Client: The target is a VRR-NUC domain protein from Pseudomonadota: MLAMRHLQPVLFEPPEQPKRRRPGTIKPPRPLEKDIKTAIFNALSAHPLVLEVAVVGVSSGRMVRPDGSRTAWRRWGEAGTPDIVGRLKGCPPRRFRIEVKTPSRRNTVTPEQRDRLDETVAAGGLAGVACSVEDALAIVEGRS

The starting minibinder is: MEGHRVDIYFNEEGNLMVTLFPSPDATDPKDFLYAIEFKKKSVPTDEQRREAIKNAVDWFLEQL

The two are predicted to dock like this:
């Protein structure tokens, strides 16, 4: 348990900021899913109950053949893979998984995404859909 | 996967290798059936590596 607390995620990227339109069609900025995801990651990374957290990208994999040849890199991932995964401190550490949606898309969870979240809960973990930092905090604190 | 062996390791580039051998006793490193290399930057945490390994093994099982 102690060793994992000192290991920070090796790779993360700052969020990209969307460009606003020129004057004449100005609309208020809306939160992008990636911005919400980044805010949740940052909050959970600092959370006292959290042992580790990561934003899950679709992994990049390639086949390697016995003759040494390799295919091009491609995306490898199970349908519905949650956006944020991690573990809470404990013995054993309890897993959590969070699917991130914008508020306007809160009800757009796919069957595959729902399955992955349900599997996590069935295995004794914490899981849910978050549209905000507070939603994510409620999940990992067992309040949702 | 009865009678097969999965080797999991990081190669010299730091990329995650998941390799399926046809028997537990295979000694020639070129005697694998399938090998998948995952780019280091796309599996930076233990949970992401676990997911990649699961996906690779699931794929192997689909081929057998």

All structures and binding effects here are computed rather than measured.

Is the binder mutant F32Y/R50Y/E62K predicted to bind better or worse than the starting design?

Consultant: Better, in the prediction, so it becomes the current lead. In a binder loop, Y32 keeps the phenylalanine's packing against target V64, R65 and P66 and adds hydrogen bonds to the backbone of V64 and R65. On the binder helix, R50 sits near the like charges of target R87 and R95, whereas Y50 rests against R95. Binder K62 forms a new salt bridge with target E78. Each change is plausibly helpful, but none is tested alone.

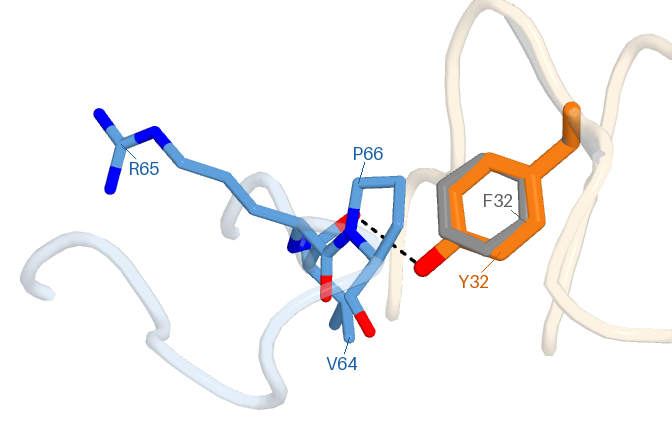
Binder mutation F32Y beside target V64, R65 and P66, with the old side chain gray, the new one orange and the target's residues blue. Here and below, any dashes link polar atoms that lie close in one sampled model; the description keeps to bonds found in a majority of the models.

Client: After K39F/E51V, does predicted binding go down?

Consultant: Yes, it goes down. F39, in a binder loop, keeps the backbone hydrogen bond to target S60 and contact with W73, but stops packing against S60. The likelier cost is on the helix: binder E51 pairs with target R97 and R116 and leans on V85, while the short, uncharged valine only grazes that area.

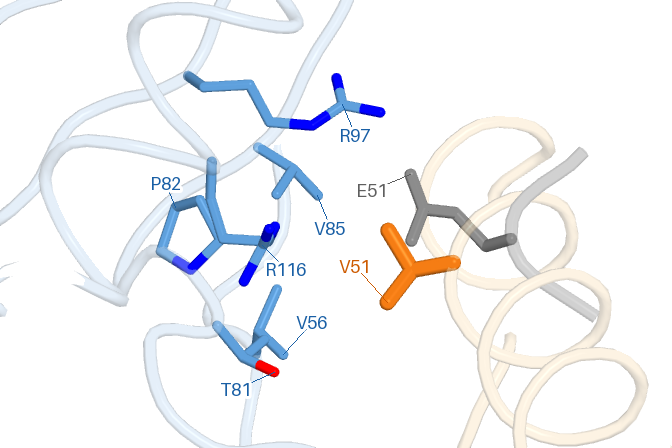
Binder E51V near target V85, R97 and R116.

Client: How does E13R/K39G/Q48F affect computed affinity?

Consultant: It falls sharply, and no reliable pose emerges. In the current lead, binder loop residue E13 pairs with target R70, K39 lies against target S60 and W73, and helix residue Q48 touches target A54. Charge reversal, a floppier loop or a bulky ring could each be responsible.

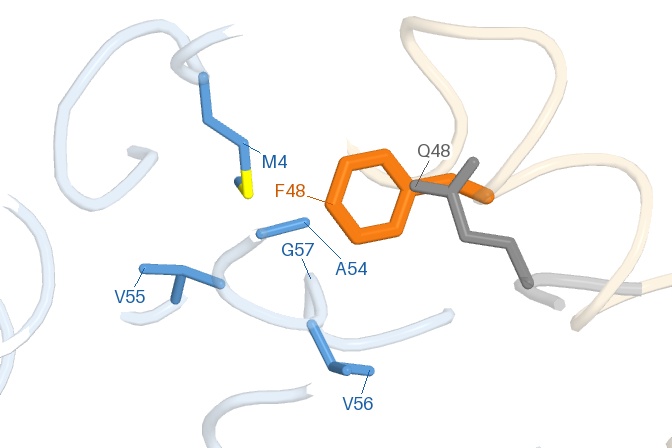
Binder Q48F near target A54, V55 and V56.

Client: Would you label N15E/T45Y beneficial, detrimental or neutral?

Consultant: Strongly detrimental in the prediction, with no trustworthy placement of the binder. Its strand residue N15 only brushes target W73, and its loop residue T45 only brushes target E52 and A54. Such light contacts do not explain so large a drop.

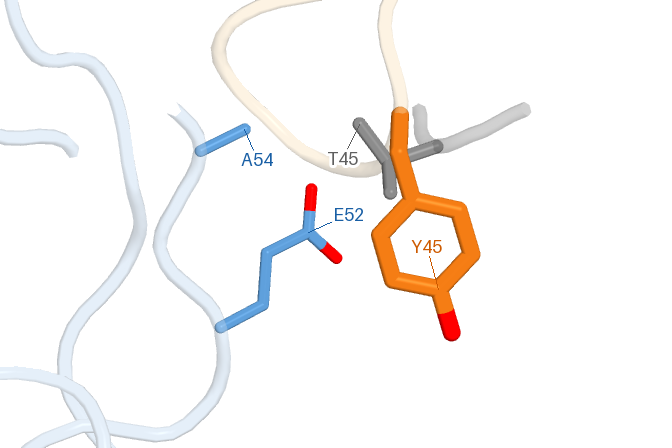
Binder T45Y beside target E52 and A54.

Client: Is K39D/Y50R expected to bind less well than the current lead?

Consultant: Yes, it is expected to bind less well. Binder D39 retains the backbone bond to target S60 and contact with W73. R50, however, gives up the tyrosine's packing on target R95, and its neighbor E51 loses target V85 and R97. I suspect a positive charge is poorly suited to this arginine-rich patch.

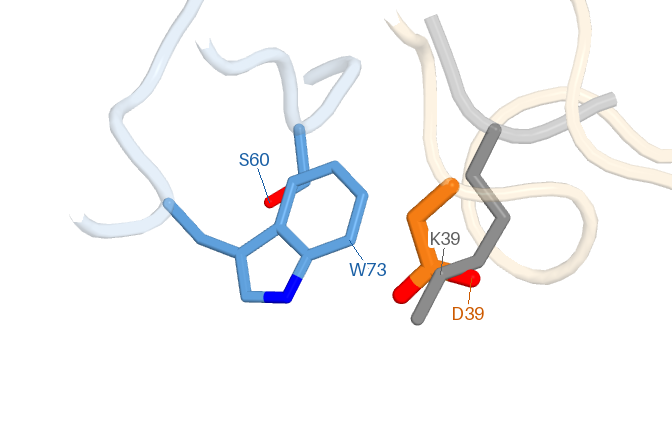
Binder K39D beside target S60 and W73.

Client: Does I36M/F38M/K62Y come out better or worse?

Consultant: Far worse in the model, which finds no convincing pose. In the current lead's interface strand, I36 packs against target M63 and W76, and F38 against W76. Flexible methionines may fill this hydrophobic patch less snugly. Tyrosine also lacks the charge that pairs binder K62 with target E78, so the cause is unresolved.

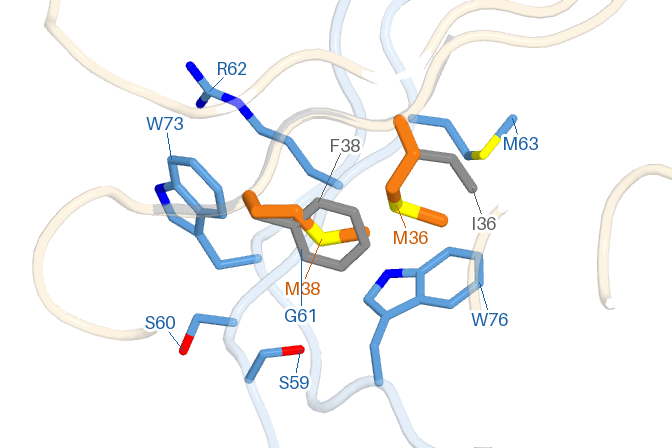
Binder I36M/F38M near target M63 and W76.

Client: Does binding drop with K39E/S42T/W59K?

Consultant: Yes, predicted binding drops steeply and the pose becomes uncertain. Binder helix residue W59 normally covers target M63 and W76, where a charged lysine is probably a poor substitute. The loop mutations may contribute too, since binder K39 and S42 both hydrogen-bond to the backbone of target S60.

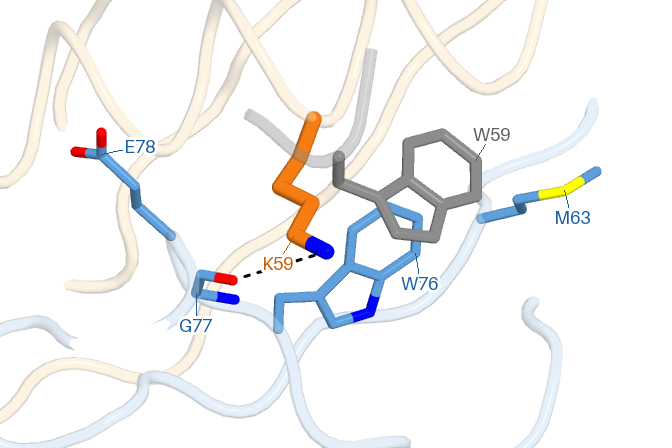
Binder W59K near target M63 and W76.

Client: What is the effect of V43F/K54E on affinity?

Consultant: Computed affinity decreases greatly, with no dependable pose. Binder loop residue V43 hardly reaches target S59, and a phenylalanine might crowd that loop. On the helix, binder K54 lies against target R116 despite their like charges and pairs with target E119, a pairing glutamate cannot make. The two effects cannot be separated.

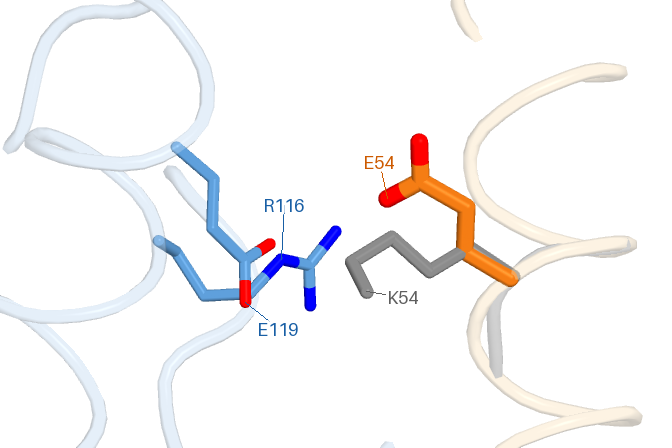
Binder K54E near target R116 and E119.

Client: Which label fits Y32P/K39D/K54E: beneficial, detrimental or neutral?

Consultant: Detrimental, as modelled. Binder P32 loses all of the tyrosine's contacts with target V64, R65 and P66, a likely cost. D39 keeps its backbone bond to target S60. E54 trades target E119 for a salt bridge with R116, so this mutation can coexist with a defined pose, although binder K62 loses target E78.

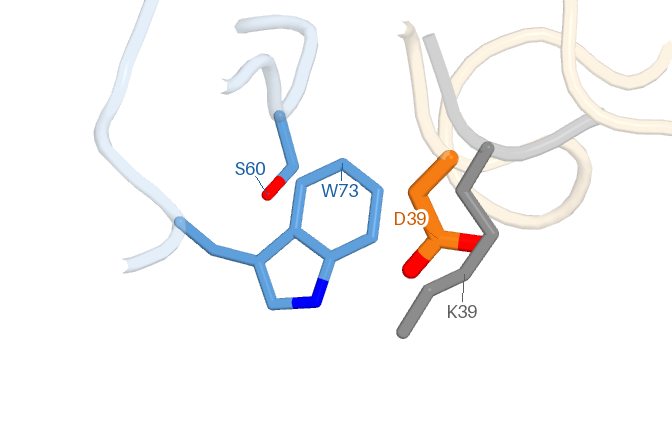
Binder K39D next to target S60 and W73.

Client: Would E47D/Q48L/Y50K bind less well than the current lead?

Consultant: Yes, less well in the prediction, and the pose shifts. Binder helix residue E47 forms salt bridges with target R87, R95 and R97, while D47 holds no lasting contact, perhaps because it is too short. K50 loses the packing on target R95, and L48 touches target V56 instead of A54. Binder E51 also lets go of target V85 and R97.

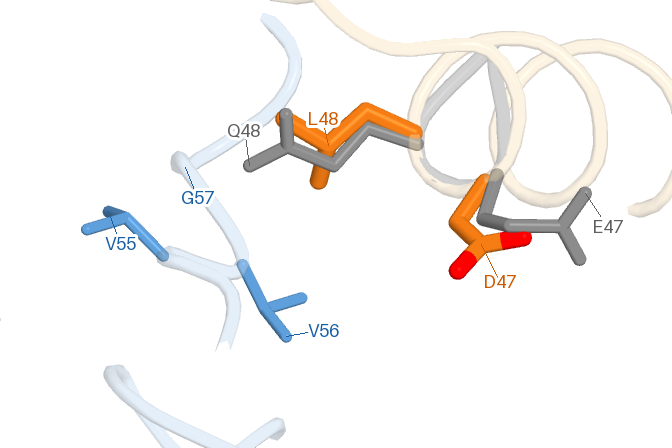
Binder E47D/Q48L with target V55, V56 and G57.

Client: Is S42Y/E51Q/A52H better or worse than the current lead?

Consultant: Its predicted binding is worse. Binder Y42 extends its packing from target S59 and S60 to G57 but loses the serine's hydrogen bond. Helix residue H52 adds only glancing contact with target S60 and W76. Q51 forfeits the salt bridges with target R97 and R116. Since glutamine is about the size of glutamate, the charge probably matters there.

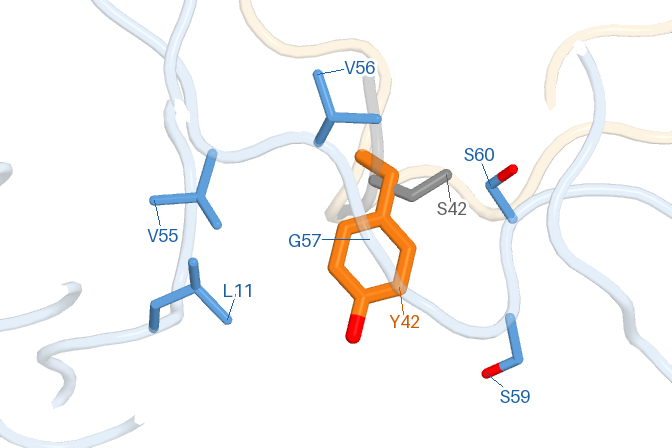
Binder S42Y near target G57, S59 and S60.

Client: After Y34Q/E37Q/K54E, does binding go down?

Consultant: Yes, far down in the prediction, leaving no credible pose. In the current lead's strand, Y34 rests on target M63, and E37 pairs with target R62 and R70. Glutamines remove that ring and that charge. K54E has already appeared in a mutant with a defined pose, which casts suspicion on the strand without isolating it.

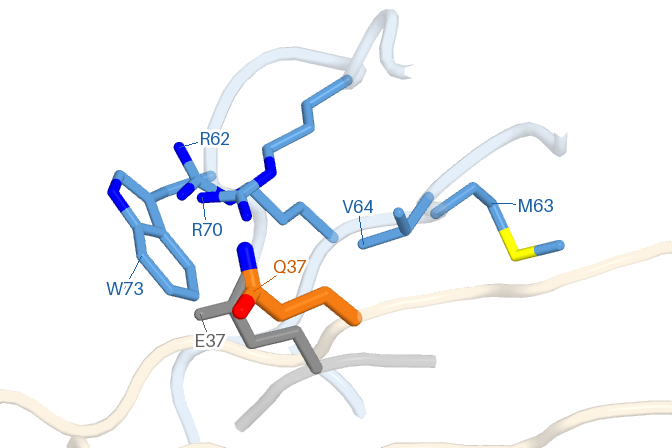
Binder E37Q near target R62, R70 and W73.

Client: How does affinity respond to K39N/Y50R/N55P?

Consultant: Modelled affinity decreases. Binder N39 preserves the backbone bond to target S60, and R50 exchanges packing on target R95 for a salt bridge with target E52. Binder N55 touches target E78 and hydrogen-bonds to T81, whereas P55 lies against W76 and G77. Proline may distort the helix, which would fit binder E51 losing target V85 and binder K62 losing target E78.

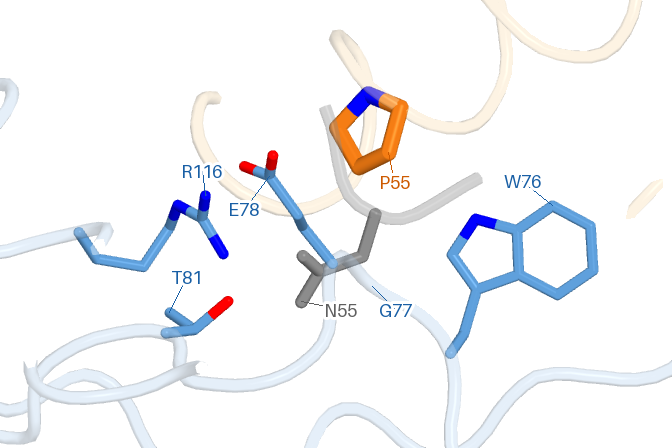
Binder N55P near target W76, G77, E78 and T81.

Client: Is T45M/Q48I/K62H beneficial, detrimental or neutral?

Consultant: It is predicted to be detrimental, despite added packing. Binder M45 settles against target E52, V53 and A54, and I48 moves from target A54 to V56 and V85. But H62 loses the salt bridge with target E78, and binder E51 leaves target V85. The new hydrophobic contacts apparently do not make up for those losses.

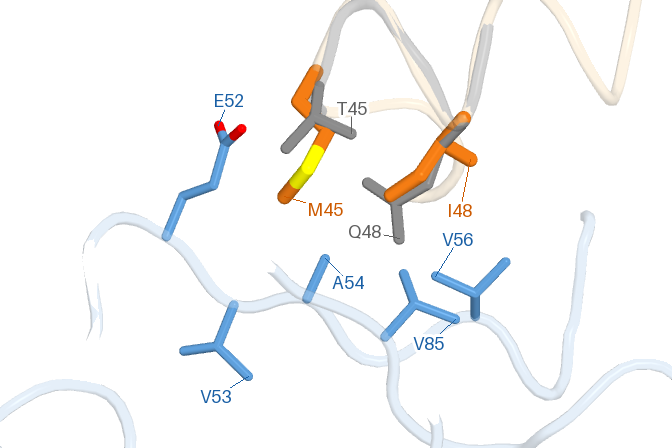
Binder T45M/Q48I near target E52, V53, A54, V56 and V85.

Client: Would K30F/K39D bind less well than the current lead?

Consultant: No, it is predicted to bind better and becomes the current lead. Binder loop residue K30 scarcely touches target P66, while F30 packs against it, as aromatic rings often do with proline. D39 maintains the contacts with target S60 and W73, and binder N55 gains a hydrogen bond to target R116. The earlier setbacks with K39D may therefore reflect its accompanying mutations.

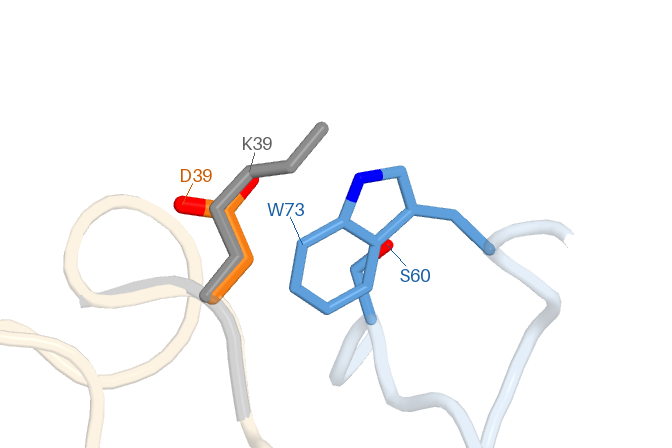
Binder K39D alongside target S60 and W73.

Client: Does F30K/Q48S fare better or worse than the current lead?

Consultant: Better by the computation, so it takes over as the current lead. Restoring binder K30 gives up the packing on target P66, so that ring is dispensable here. Binder Q48 touches target A54 and hydrogen-bonds to the V55 backbone, while S48 merely skims A54 and V85. Meanwhile, binder T45 packs against target E52, and binder D46 and E47 gain backbone hydrogen bonds with it. A small side chain may let this end of the helix sit closer, consistent with the poorer mutants carrying F48, L48 or I48.

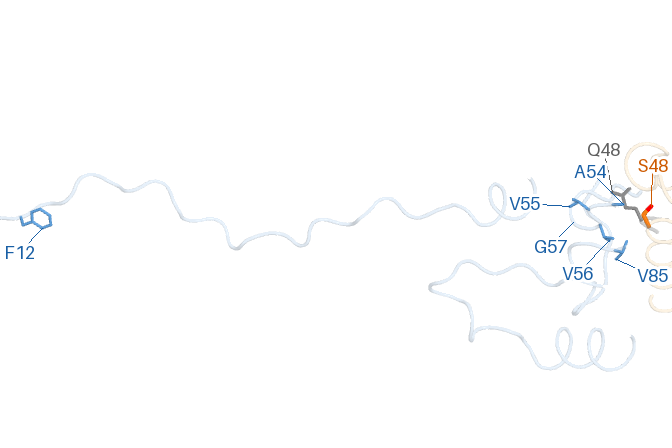
Binder Q48S near target A54, V55 and V85.

Client: With E13I/E47R, does binding go down?

Consultant: Yes, predicted binding falls a long way. Binder I13 loses the salt bridge with target R70. Binder R47 touches only target A54, abandoning the glutamate's packing on V85, G86 and R87 and its salt bridges with R95 and R97. Repulsion from those arginines is a likely reason. Binder T45 and D46 also lose their hold on target E52.

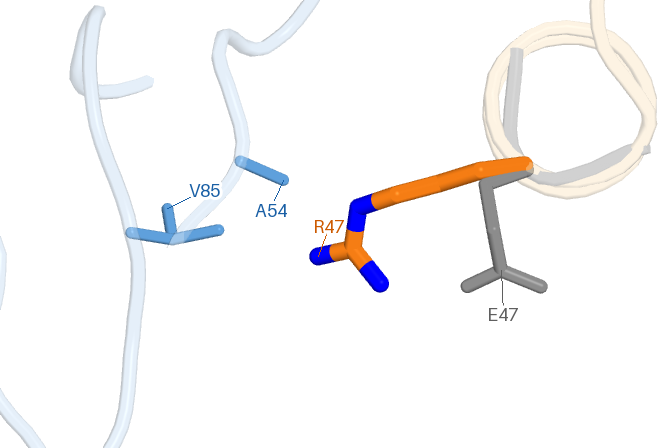
Binder E47R near target A54 and V85.

Client: Which design is best overall?

Consultant: The current lead, which carries F32Y/K39D/Q48S/R50Y/E62K. It is predicted to bind far better than the start, with a confidently modelled interface.

Its sequence is: MEGHRVDIYFNEEGNLMVTLFPSPDATDPKDYLYAIEFDKKSVPTDESRYEAIKNAVDWFLKQL

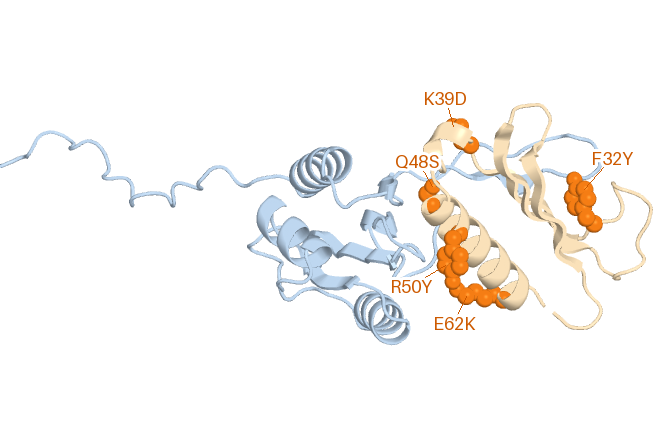
The whole final complex, with the target pale blue, the binder pale orange and side chains that differ from the start as orange spheres.

Client: What does this target want from a binder?

Consultant: The predictions favor a strand that pairs with the target's backbone, with binder A35 bonding to target V64, E37 to R62 and D39 to S60. Around it, they favor large hydrophobic side chains, with binder Y34, I36, F38 and W59 covering target M63 and W76. Binder Y32 adds packing and hydrogen bonds at target V64 to P66, and S42 supplies a hydroxyl near target S60.

They also favor acids facing the target's arginines: binder E13 and E37 at R70, E37 at R62, D46 at R87, E47 at R95 and R97, and E51 at R97 and R116. The binder helix appears to do best with a small residue at 48, tyrosine at 50, asparagine at 55 and lysine at 62, opposite target E78.

They disfavor shortening or reversing binder E47, neutralizing E37 or E51, placing bulk at 48 or a positive charge at 50, introducing proline at 32 or 55, and replacing the hydrophobic residues over target M63 and W76. Because every mutant combines mutations, these individual preferences remain inferences.